# Reading a Binding Site Through Substitutions: A Minibinder for a Polyketide Cyclase/Dehydrase

The target is a polyketide cyclase/dehydrase from Actinomycetospora; the sequence shown may be one domain of it. The binder is a 94-residue minibinder built from helices.

Target sequence: MTRGQRGARIVPVTQTRFVATTIRRDWREVYAYAADPRHLVAWASGLAEARVSEDPDRPGTWLADSPMGRVEVVFAPPNDLGVLDHTVRLPDGVEVPNPLRVVPLGDGAEVVFHVRHRDGTSDEEFAADADHVARDLEALRRTLESG

Starting design, the first current lead: SEEEIEELVAGFREFVRRFFREVARREPGLDAEEAERRLLELLRRFLRRAGSGVSISLRAYMFYKLLMYLAPRAPWEEVRELLEEVAEAAERLE

Backbone model:
């Protein structure tokens, strides 16, 4: 692990896969639902069992107690652009950015997650991560289309 | 380092104990103590590659996500086999 300033915060990426679903609901409604910090923090970080709380000193930063230690999840500020980008900050300072977008599609929406193949992880780990995201997006679709 | 690995493993012990409490509800014949030991050894395998310039925290994070993805979708023995396959594939990258 390189300890220089440039290498301590961002994990190199060798590939990106776009995983998406379409949802038959107005995109602003999809954004508002998906942006709920209680839901987004849990599944966006992959830390479903972790207790999470917003850092009172840094709005938009959520703290999760995890088996790896204290993890932070930092969300893009509320916006009118459908941006739900979030960064997972690991205890050693490594950052894992996760672009997530809600895009208008006719009268509905398309939700796109950028799954990144991080340097030092296997193709099998990358494929599993992409499949996990696909299932989470399908669950989101089902929730939003059933209500 | 091995010190960093054992610190992360120690942090995982209580989580793994709780994890197998839940699995045992679905699989009442499971030897939970043995399953715990095997999962922690798999975690050590995942983490050992951090010394080659890869963040140990990233490996722990990927392990956690992989486990939480696989566990609800298959019986424990199948999950263990898949985790071993992933560990072997990752070791081949070096």
């Amino acid at each position: 692990m390189t300890r220089g300033q440039r290498g301590a915060r961002i994990v190199p990426v060798t590939q990106t896969r776009f995983v998406a679903t379409t949802i038959r609901r107005d995109w602003r409604e999809v954004y508002a639902y998906a942006a709920d910090p209680r839901h987004l923090v849990a599944w966006a970080s992959g830390l479903a069992e972790a207790r999470v709380s917003e850092d009172p000193d840094r709005p938009g930063t959520w703290l999760a107690d995890s088996p790896m230690g204290r993890v932070e999840v930092v969300f893009a500020p509320p916006n009118d652009l459908g941006v739900l980008d979030h960064t997972v900050r690991l205890p050693d300072g490594v950052e894992v950015p996760n672009p997530l977008r809600v895009v208008p599609l006719g009268d509905g929406a398309e939700v796109v997650f950028h799954v990144r193949h991080r340097d030092g992880t296997s193709d099998e780990e990358f494929a599993a991560d992409a499949d996990h995201v696909a299932r989470d997006l399908e669950a989101l679709r089902r929730t939003l289309e059933s209500g | 380092s091995e010190e960093e690995i054992e610190e992360l493993v120690a942090g995982f012990r209580e989580f793994v104990r709780r994890f197998f409490r839940e699995v045992a509800r679905r699989e009442p014949g499971l030897d939970a103590e043995e399953a715990e030991r095997r999962l922690l050894e798999l975690l050590r395998r995942f983490l050992r590659r951090a010394g080659s310039g890869v963040s140990i925290s990233l490996r722990a994070y990927m392990f956690y996500k992989l486990l939480m993805y696989l566990a609800p979708r298959a019986p424990w023995e199948e999950v263990r086999e898949l985790l071993e396959e992933v560990a072997e594939a990752a070791e081949r990258l070096e």

The target site mixes two characters. Strand residues Val88, Leu90, Val94 and Val96, with loop residues Pro67 and Met68, offer greasy surface. Around them lie charged residues: Glu49, Asp92, Glu124, Glu125, Asp129, Asp131 and Arg135. Every structure and binding outcome below is computed; none has been measured in a laboratory.

## 1. K65H with Y69F

On binder helix 3, Lys65 touches target Gly46 and forms a salt bridge with Asp129, while Tyr69 lies against Asp131, His132 and Arg135. What happens when K65H and Y69F are made together?

Prediction: The modelled interaction gets much weaker, and the current lead stays. The model cannot place this variant reliably, so no new contacts can be read. One likely factor is that histidine, usually neutral, is a poorer partner for Asp129 than lysine; the pair leaves the shares of the two substitutions unresolved.

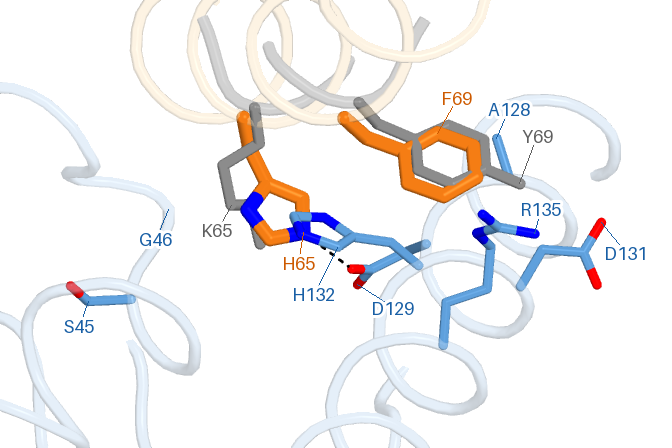
Close-up of K65H and Y69F near target Gly46, Asp129, Asp131, His132 and Arg135, with the old side chains gray, the new ones orange and the target's residues blue. Here and below, any dashes link polar atoms that lie close in one sampled model; the discussion ignores those that don't recur across predictions.

## 2. Y64R

Tyr64, also on helix 3, rests against target Leu47, Pro67 and Met68. Can arginine take its place?

Prediction: This variant is expected to reduce affinity greatly, so the current lead is unchanged. Arg64 keeps only Met68. Binder Arg18 gains a salt bridge with target Glu49 and Lys65 reaches His132, but Leu8 and Ala60 lose Met68, and Phe12 loses Pro67. A charged side chain probably suits this greasy patch less well than an aromatic ring.

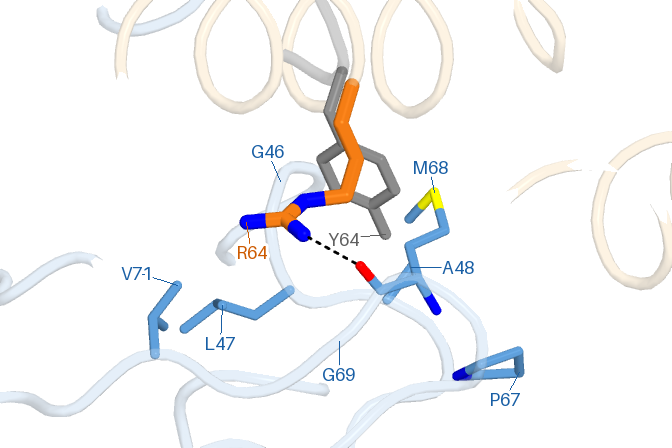
Close-up of Y64R near target Leu47, Pro67 and Met68.

## 3. Y61E with L93A

Tyr61 on helix 3 hydrogen-bonds to the backbone of target Ser45 and contacts Ser45, Leu47, Met68, Val88, Leu90 and Val96. Leu93, on helix 4, touches Thr121 and Ser122. What do Y61E and L93A do together?

Prediction: Predicted affinity is much lower; the current lead stays. No trustworthy pose emerges. Placing a negative charge among so many nonpolar residues is a plausible cause, though the loss of leucine's bulk at 93 may also contribute.

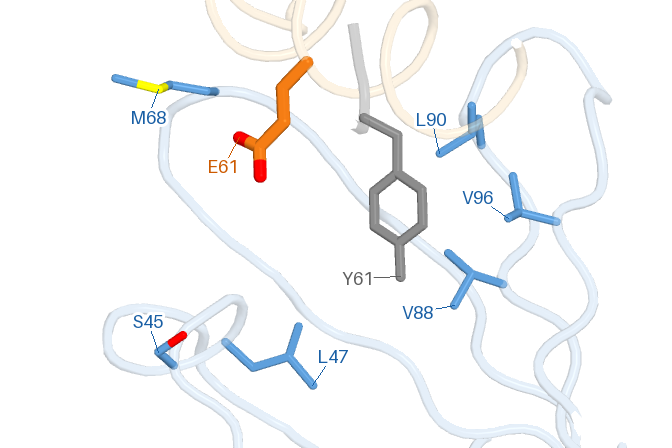
Close-up of Y61E near target Ser45, Leu47, Met68, Val88, Leu90 and Val96.

## 4. F15Q with K65A

Phe15 on helix 1 sits against target Pro67, and Lys65 has the Gly46 contact and Asp129 salt bridge described above. How does the interface fare with F15Q and K65A?

Prediction: The modelled interaction again weakens by a large margin, leaving the current lead in place. The new contacts are uncertain. Alanine has no charge to offer Asp129, and glutamine is more polar than phenylalanine beside Pro67; either could matter.

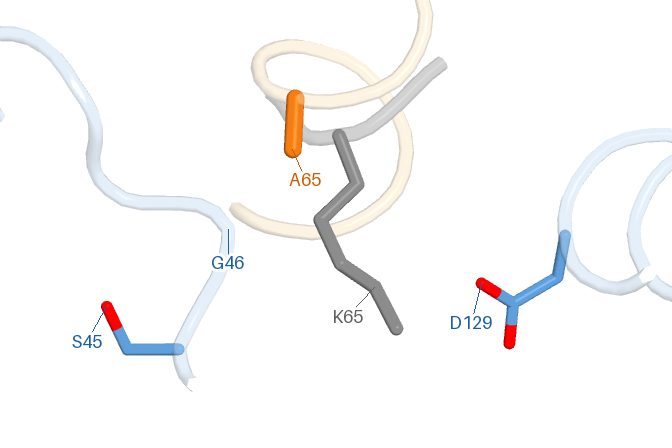
Close-up of K65A, laid onto the earlier design's pose, near target Ser45, Gly46 and Asp129.

## 5. V54E with Y61L

Val54, in a binder loop, touches target Gly120. Tyr61 holds its broad set of contacts and its hydrogen bond to the Ser45 backbone. Would V54E and Y61L preserve them?

Prediction: Predicted affinity is lower, and the current lead is kept. Leu61 retains only Met68, while Glu54 makes faint contact with Arg9 and Gly120. Ser57 loses its hydrogen bond to Asp92, although Ser55 gains Val94 and Met62 gains Asp129. Leucine is greasy but lacks tyrosine's ring and hydroxyl, which may explain part of the loss.

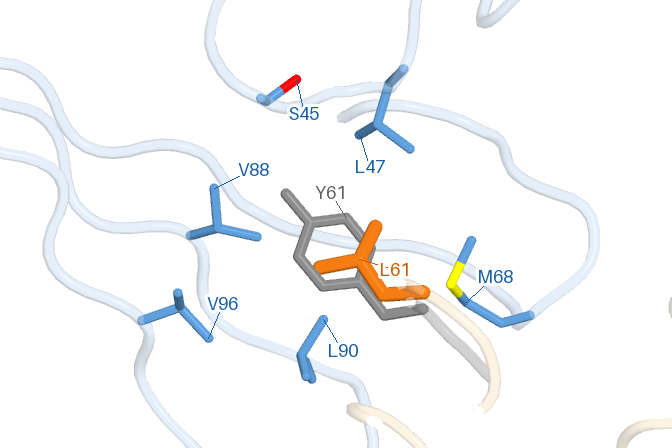
Close-up of Y61L near target Ser45, Leu47, Met68, Val88, Leu90 and Val96.

## 6. F12W with S57Y

Phe12 on helix 1 lies against target Pro67 and Met68. Ser57, at the start of helix 3, touches Leu90 and Asp92 and hydrogen-bonds to Asp92. What follows from F12W and S57Y?

Prediction: The modelled interaction gets stronger, so this variant becomes the current lead. Trp12 keeps both contacts and adds a hydrogen bond to the Pro67 backbone. Tyr57 gives up the Asp92 hydrogen bond but touches Met68, Leu90, Pro91 and Asp92. Larger aromatic surfaces likely help here, though the two contributions cannot be separated.

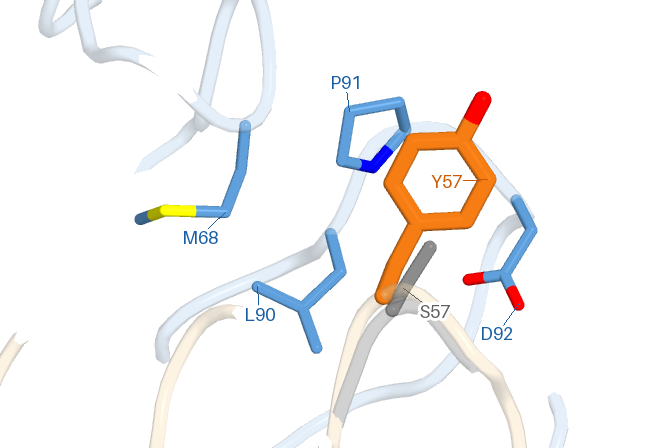
Close-up of S57Y near target Met68, Leu90, Pro91 and Asp92.

## 7. G11Y with W12Y

Gly11 on helix 1 only grazes target Pro67; its neighbour Trp12 contacts Pro67 and Met68 and hydrogen-bonds to the Pro67 backbone. Does the site accept tyrosine at both positions?

Prediction: This variant is expected to reduce affinity severely, and the current lead stays. Its pose is unreliable. Replacing glycine with tyrosine adds much bulk, which may crowd the interface, but the loss of tryptophan could be equally important.

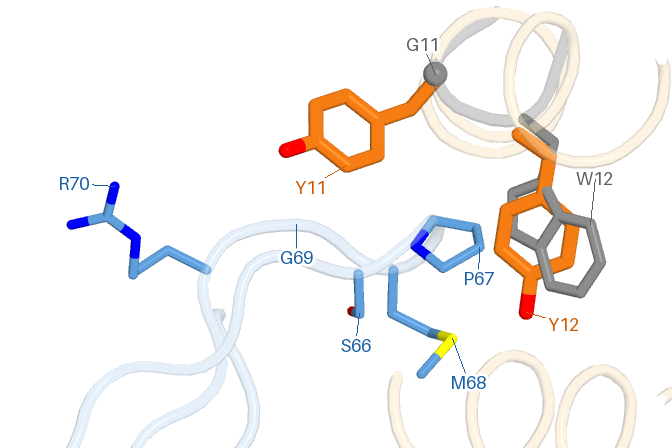
Close-up of G11Y and W12Y, laid onto the earlier design's pose, near target Pro67 and Met68.

## 8. Y57S with A60L

Tyr57 now touches target Met68, Leu90, Pro91 and Asp92, while Ala60, one helical turn along, has slight contact with Met68. What is the effect of Y57S and A60L?

Prediction: Predicted affinity falls far below that of the current lead, which remains. Ser57 regains a hydrogen bond to Asp92 but loses the wider contacts, and Leu60 sits against Met68. Leu58 gains Arg118; Arg49 loses its hydrogen bond to the Gly120 backbone, and Ser55 loses its own to Asp92. Serine's small size probably costs contact area, though A60L may share the blame.

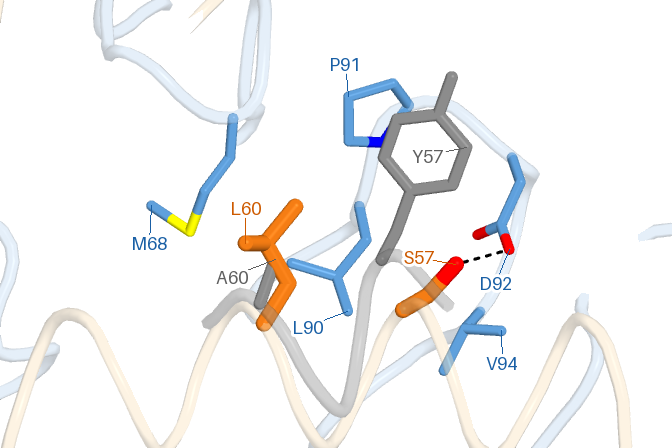
Close-up of Y57S and A60L near target Met68, Leu90, Pro91 and Asp92.

## 9. Y64W

Tyr64 still contacts target Leu47, Pro67 and Met68. Is a larger aromatic ring any different?

Prediction: Hardly: predicted affinity is about the same, and the current lead is retained. Trp64 keeps all three contacts and adds Ser66. The likely reading is that either aromatic side chain meets the need here.

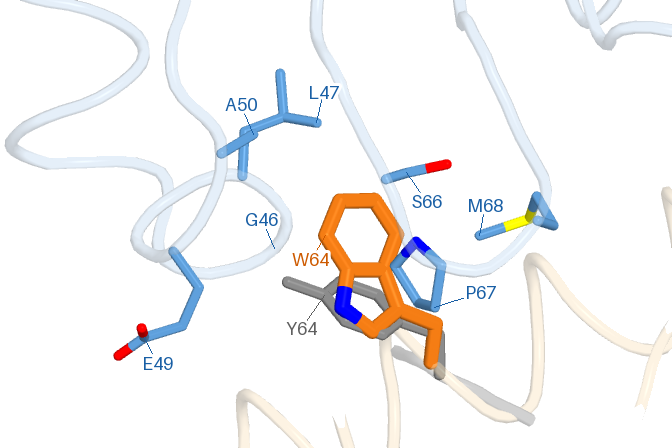
Close-up of Y64W near target Leu47, Ser66, Pro67 and Met68.

## 10. Y61F with K65E

Tyr61 touches target Leu47, Met68, Val88, Leu90 and Val96 and hydrogen-bonds to the Ser45 backbone; Lys65 pairs with Asp129 and touches Gly46. What if the first loses its hydroxyl and the second reverses its charge?

Prediction: The modelled interaction becomes much weaker, and the current lead stands. The model settles on no dependable pose. Glutamate would be expected to repel Asp129, while phenylalanine cannot replace tyrosine's side-chain hydrogen bond; their separate effects are unknown.

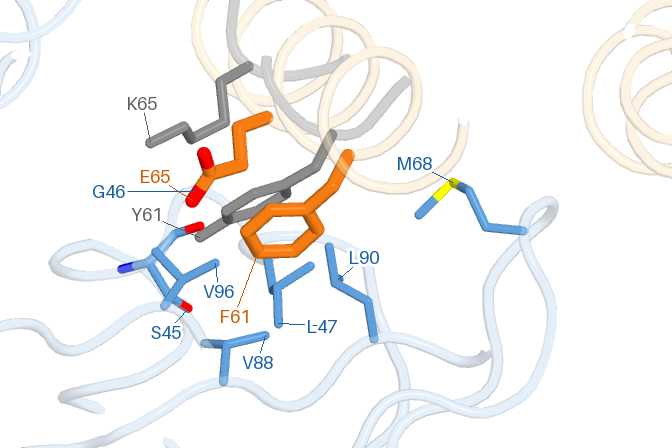
Close-up of Y61F and K65E near target Ser45, Gly46, Leu47, Met68, Val88 and Leu90.

## 11. F15Y with Y57E

Phe15 contacts target Pro67, and Tyr57 spans Met68, Leu90, Pro91 and Asp92. How do F15Y and Y57E change the picture?

Prediction: A large drop in predicted affinity results, so the current lead is unchanged. Tyr15 keeps Pro67, but Glu57 retains only Asp92. Two negative charges close together probably disfavor binding, although F15Y is not tested alone.

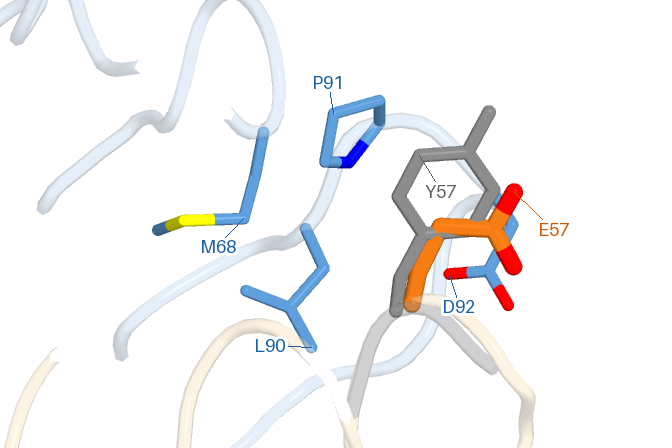
Close-up of Y57E near target Met68, Leu90, Pro91 and Asp92.

## 12. K65I with V86A

Lys65 makes its salt bridge with target Asp129 and touches Gly46. Val86, on helix 4, touches Glu125. Can K65I and V86A stand in?

Prediction: This variant is expected to reduce affinity strongly; the current lead stays. Ile65 touches Ala128, Asp129 and His132, while Ala86 has no lasting contact. Tyr61 loses Val88 and Leu90, and Arg49 loses its hydrogen bond to the Gly120 backbone. Isoleucine gains neighbours but cannot supply the charge that pairs with Asp129, a probable part of the cost.

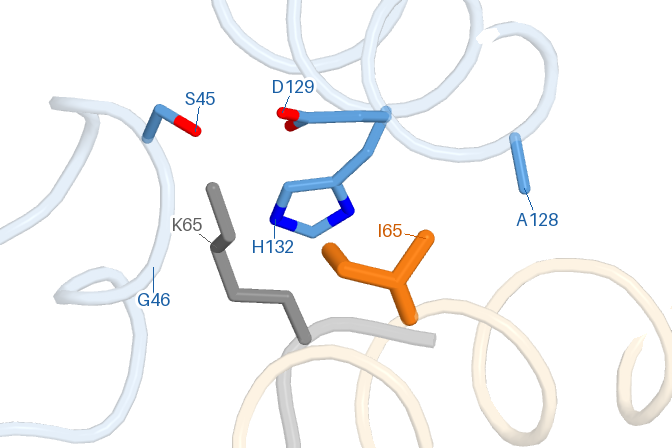
Close-up of K65I near target Gly46, Ala128, Asp129 and His132.

## 13. W12L with Y61E

Trp12 contacts target Pro67 and Met68 and hydrogen-bonds to the Pro67 backbone; Tyr61 keeps its greasy contacts and its bond to the Ser45 backbone. What becomes of the pose with W12L and Y61E?

Prediction: The pose shifts and the modelled interaction is far weaker, so the current lead stays. Leu12 has no lasting contact, and Glu61 has only a trace of Met68. Phe15 loses Pro67, Tyr57 loses Met68, and Arg49 loses the Gly120 backbone. Glutamate's charge is again a likely poor match for the nonpolar surroundings, but W12L may contribute.

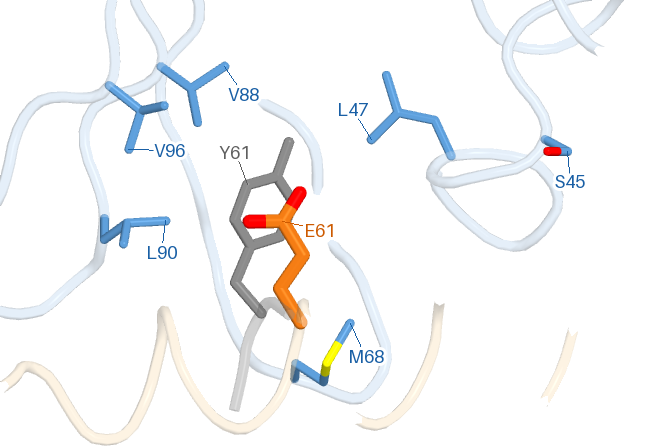
Close-up of Y61E near target Ser45, Leu47, Met68, Val88, Leu90 and Val96.

## 14. E22R

Glu22 on helix 1 has no lasting target contact. What does reversing its charge do?

Prediction: Predicted affinity is higher, and this variant becomes the current lead. Arg22 forms a salt bridge with target Glu49, a likely source of the gain. The backbone of Lys65 also gains a hydrogen bond to His132, while Arg49 loses its hydrogen bond to the Gly120 backbone.

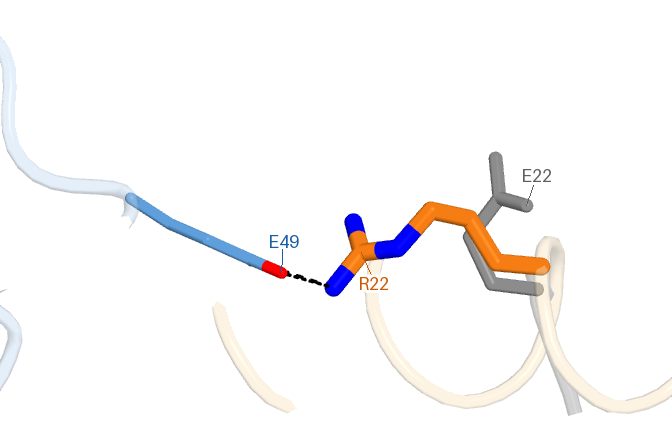
Close-up of E22R near target Glu49.

## 15. R22D with V86K

Arg22 holds its salt bridge with target Glu49, and Val86 touches Glu125. How does the interface respond to R22D and V86K?

Prediction: The modelled interaction gets weaker, and the current lead stays. Asp22 has no lasting contact; Lys86 touches Glu124 instead of Glu125, and Arg73 gains contact with Arg135. Losing the opposite-charge pair at 22 probably hurts, though V86K's share is unclear.

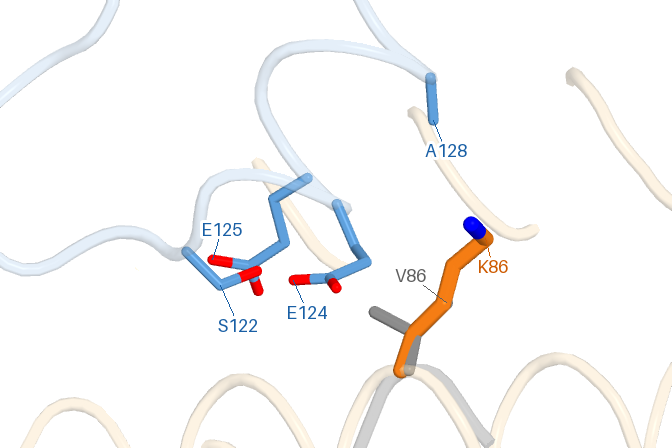
Close-up of V86K near target Glu124 and Glu125.

## 16. A32P with V86Y

Ala32, on helix 2, has no lasting target contact, and Val86 touches target Glu125. What do A32P and V86Y bring?

Prediction: This variant is expected to enhance affinity and becomes the current lead. Tyr86 touches Glu124, Glu125 and Ala128. Tyr69 gains Ala128, Arg73 gains Arg135, and Arg92 forms a salt bridge with Glu124; Lys65 loses Gly46 and its backbone hydrogen bond to His132. Tyrosine's larger surface may help, but Pro32, still without target contact, could also have an effect that the contacts do not show.

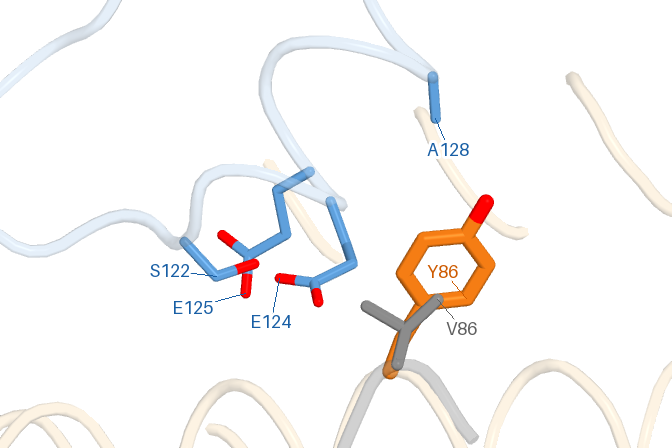
Close-up of V86Y near target Glu124, Glu125 and Ala128.

## The overall best design

The last lead is the overall best, with predicted affinity far higher than the starting design's. It carries F12W, E22R, A32P, S57Y and V86Y.

Final design: SEEEIEELVAGWREFVRRFFRRVARREPGLDPEEAERRLLELLRRFLRRAGSGVSIYLRAYMFYKLLMYLAPRAPWEEVRELLEEYAEAAERLE

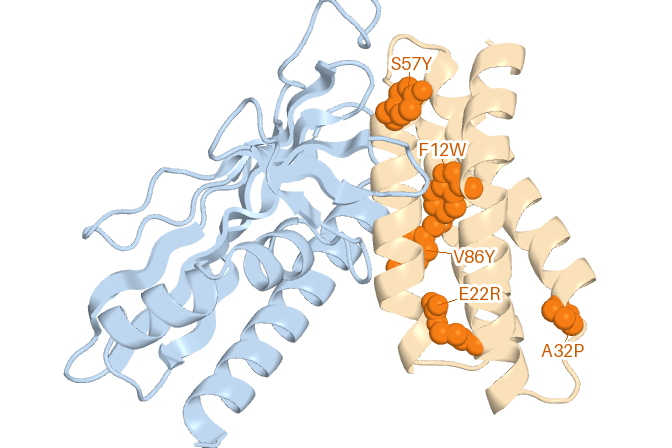
The whole final complex, with the target pale blue, the binder pale orange and the side chains that differ from the start as orange spheres.

## What this target wants from a binder

The predictions favor a binder whose helix 3 carries the centre of the interface. Position 61 appears to need tyrosine: glutamate, leucine and phenylalanine all accompany losses, though always with a second substitution. Position 64 wants an aromatic side chain, since tryptophan matches tyrosine while arginine, tested alone, fares much worse. Position 57 favors tyrosine over serine or glutamate, and position 12 favors tryptophan, but paired edits blur both lessons.

Charge matters around this greasy centre. Lysine at 65 pairs with target Asp129, and every replacement tried coincides with a large loss, never in isolation. Arginine at 22, facing target Glu49, has the clearest support because it improves the prediction alone. At 86, tyrosine appears in a better variant, while alanine and lysine appear in worse ones; again, each has a partner.

The predictions advise against negative charge near target Asp92 or Asp129, charged side chains against the Leu47, Pro67 and Met68 patch, and small replacements where an aromatic ring covers nonpolar surface.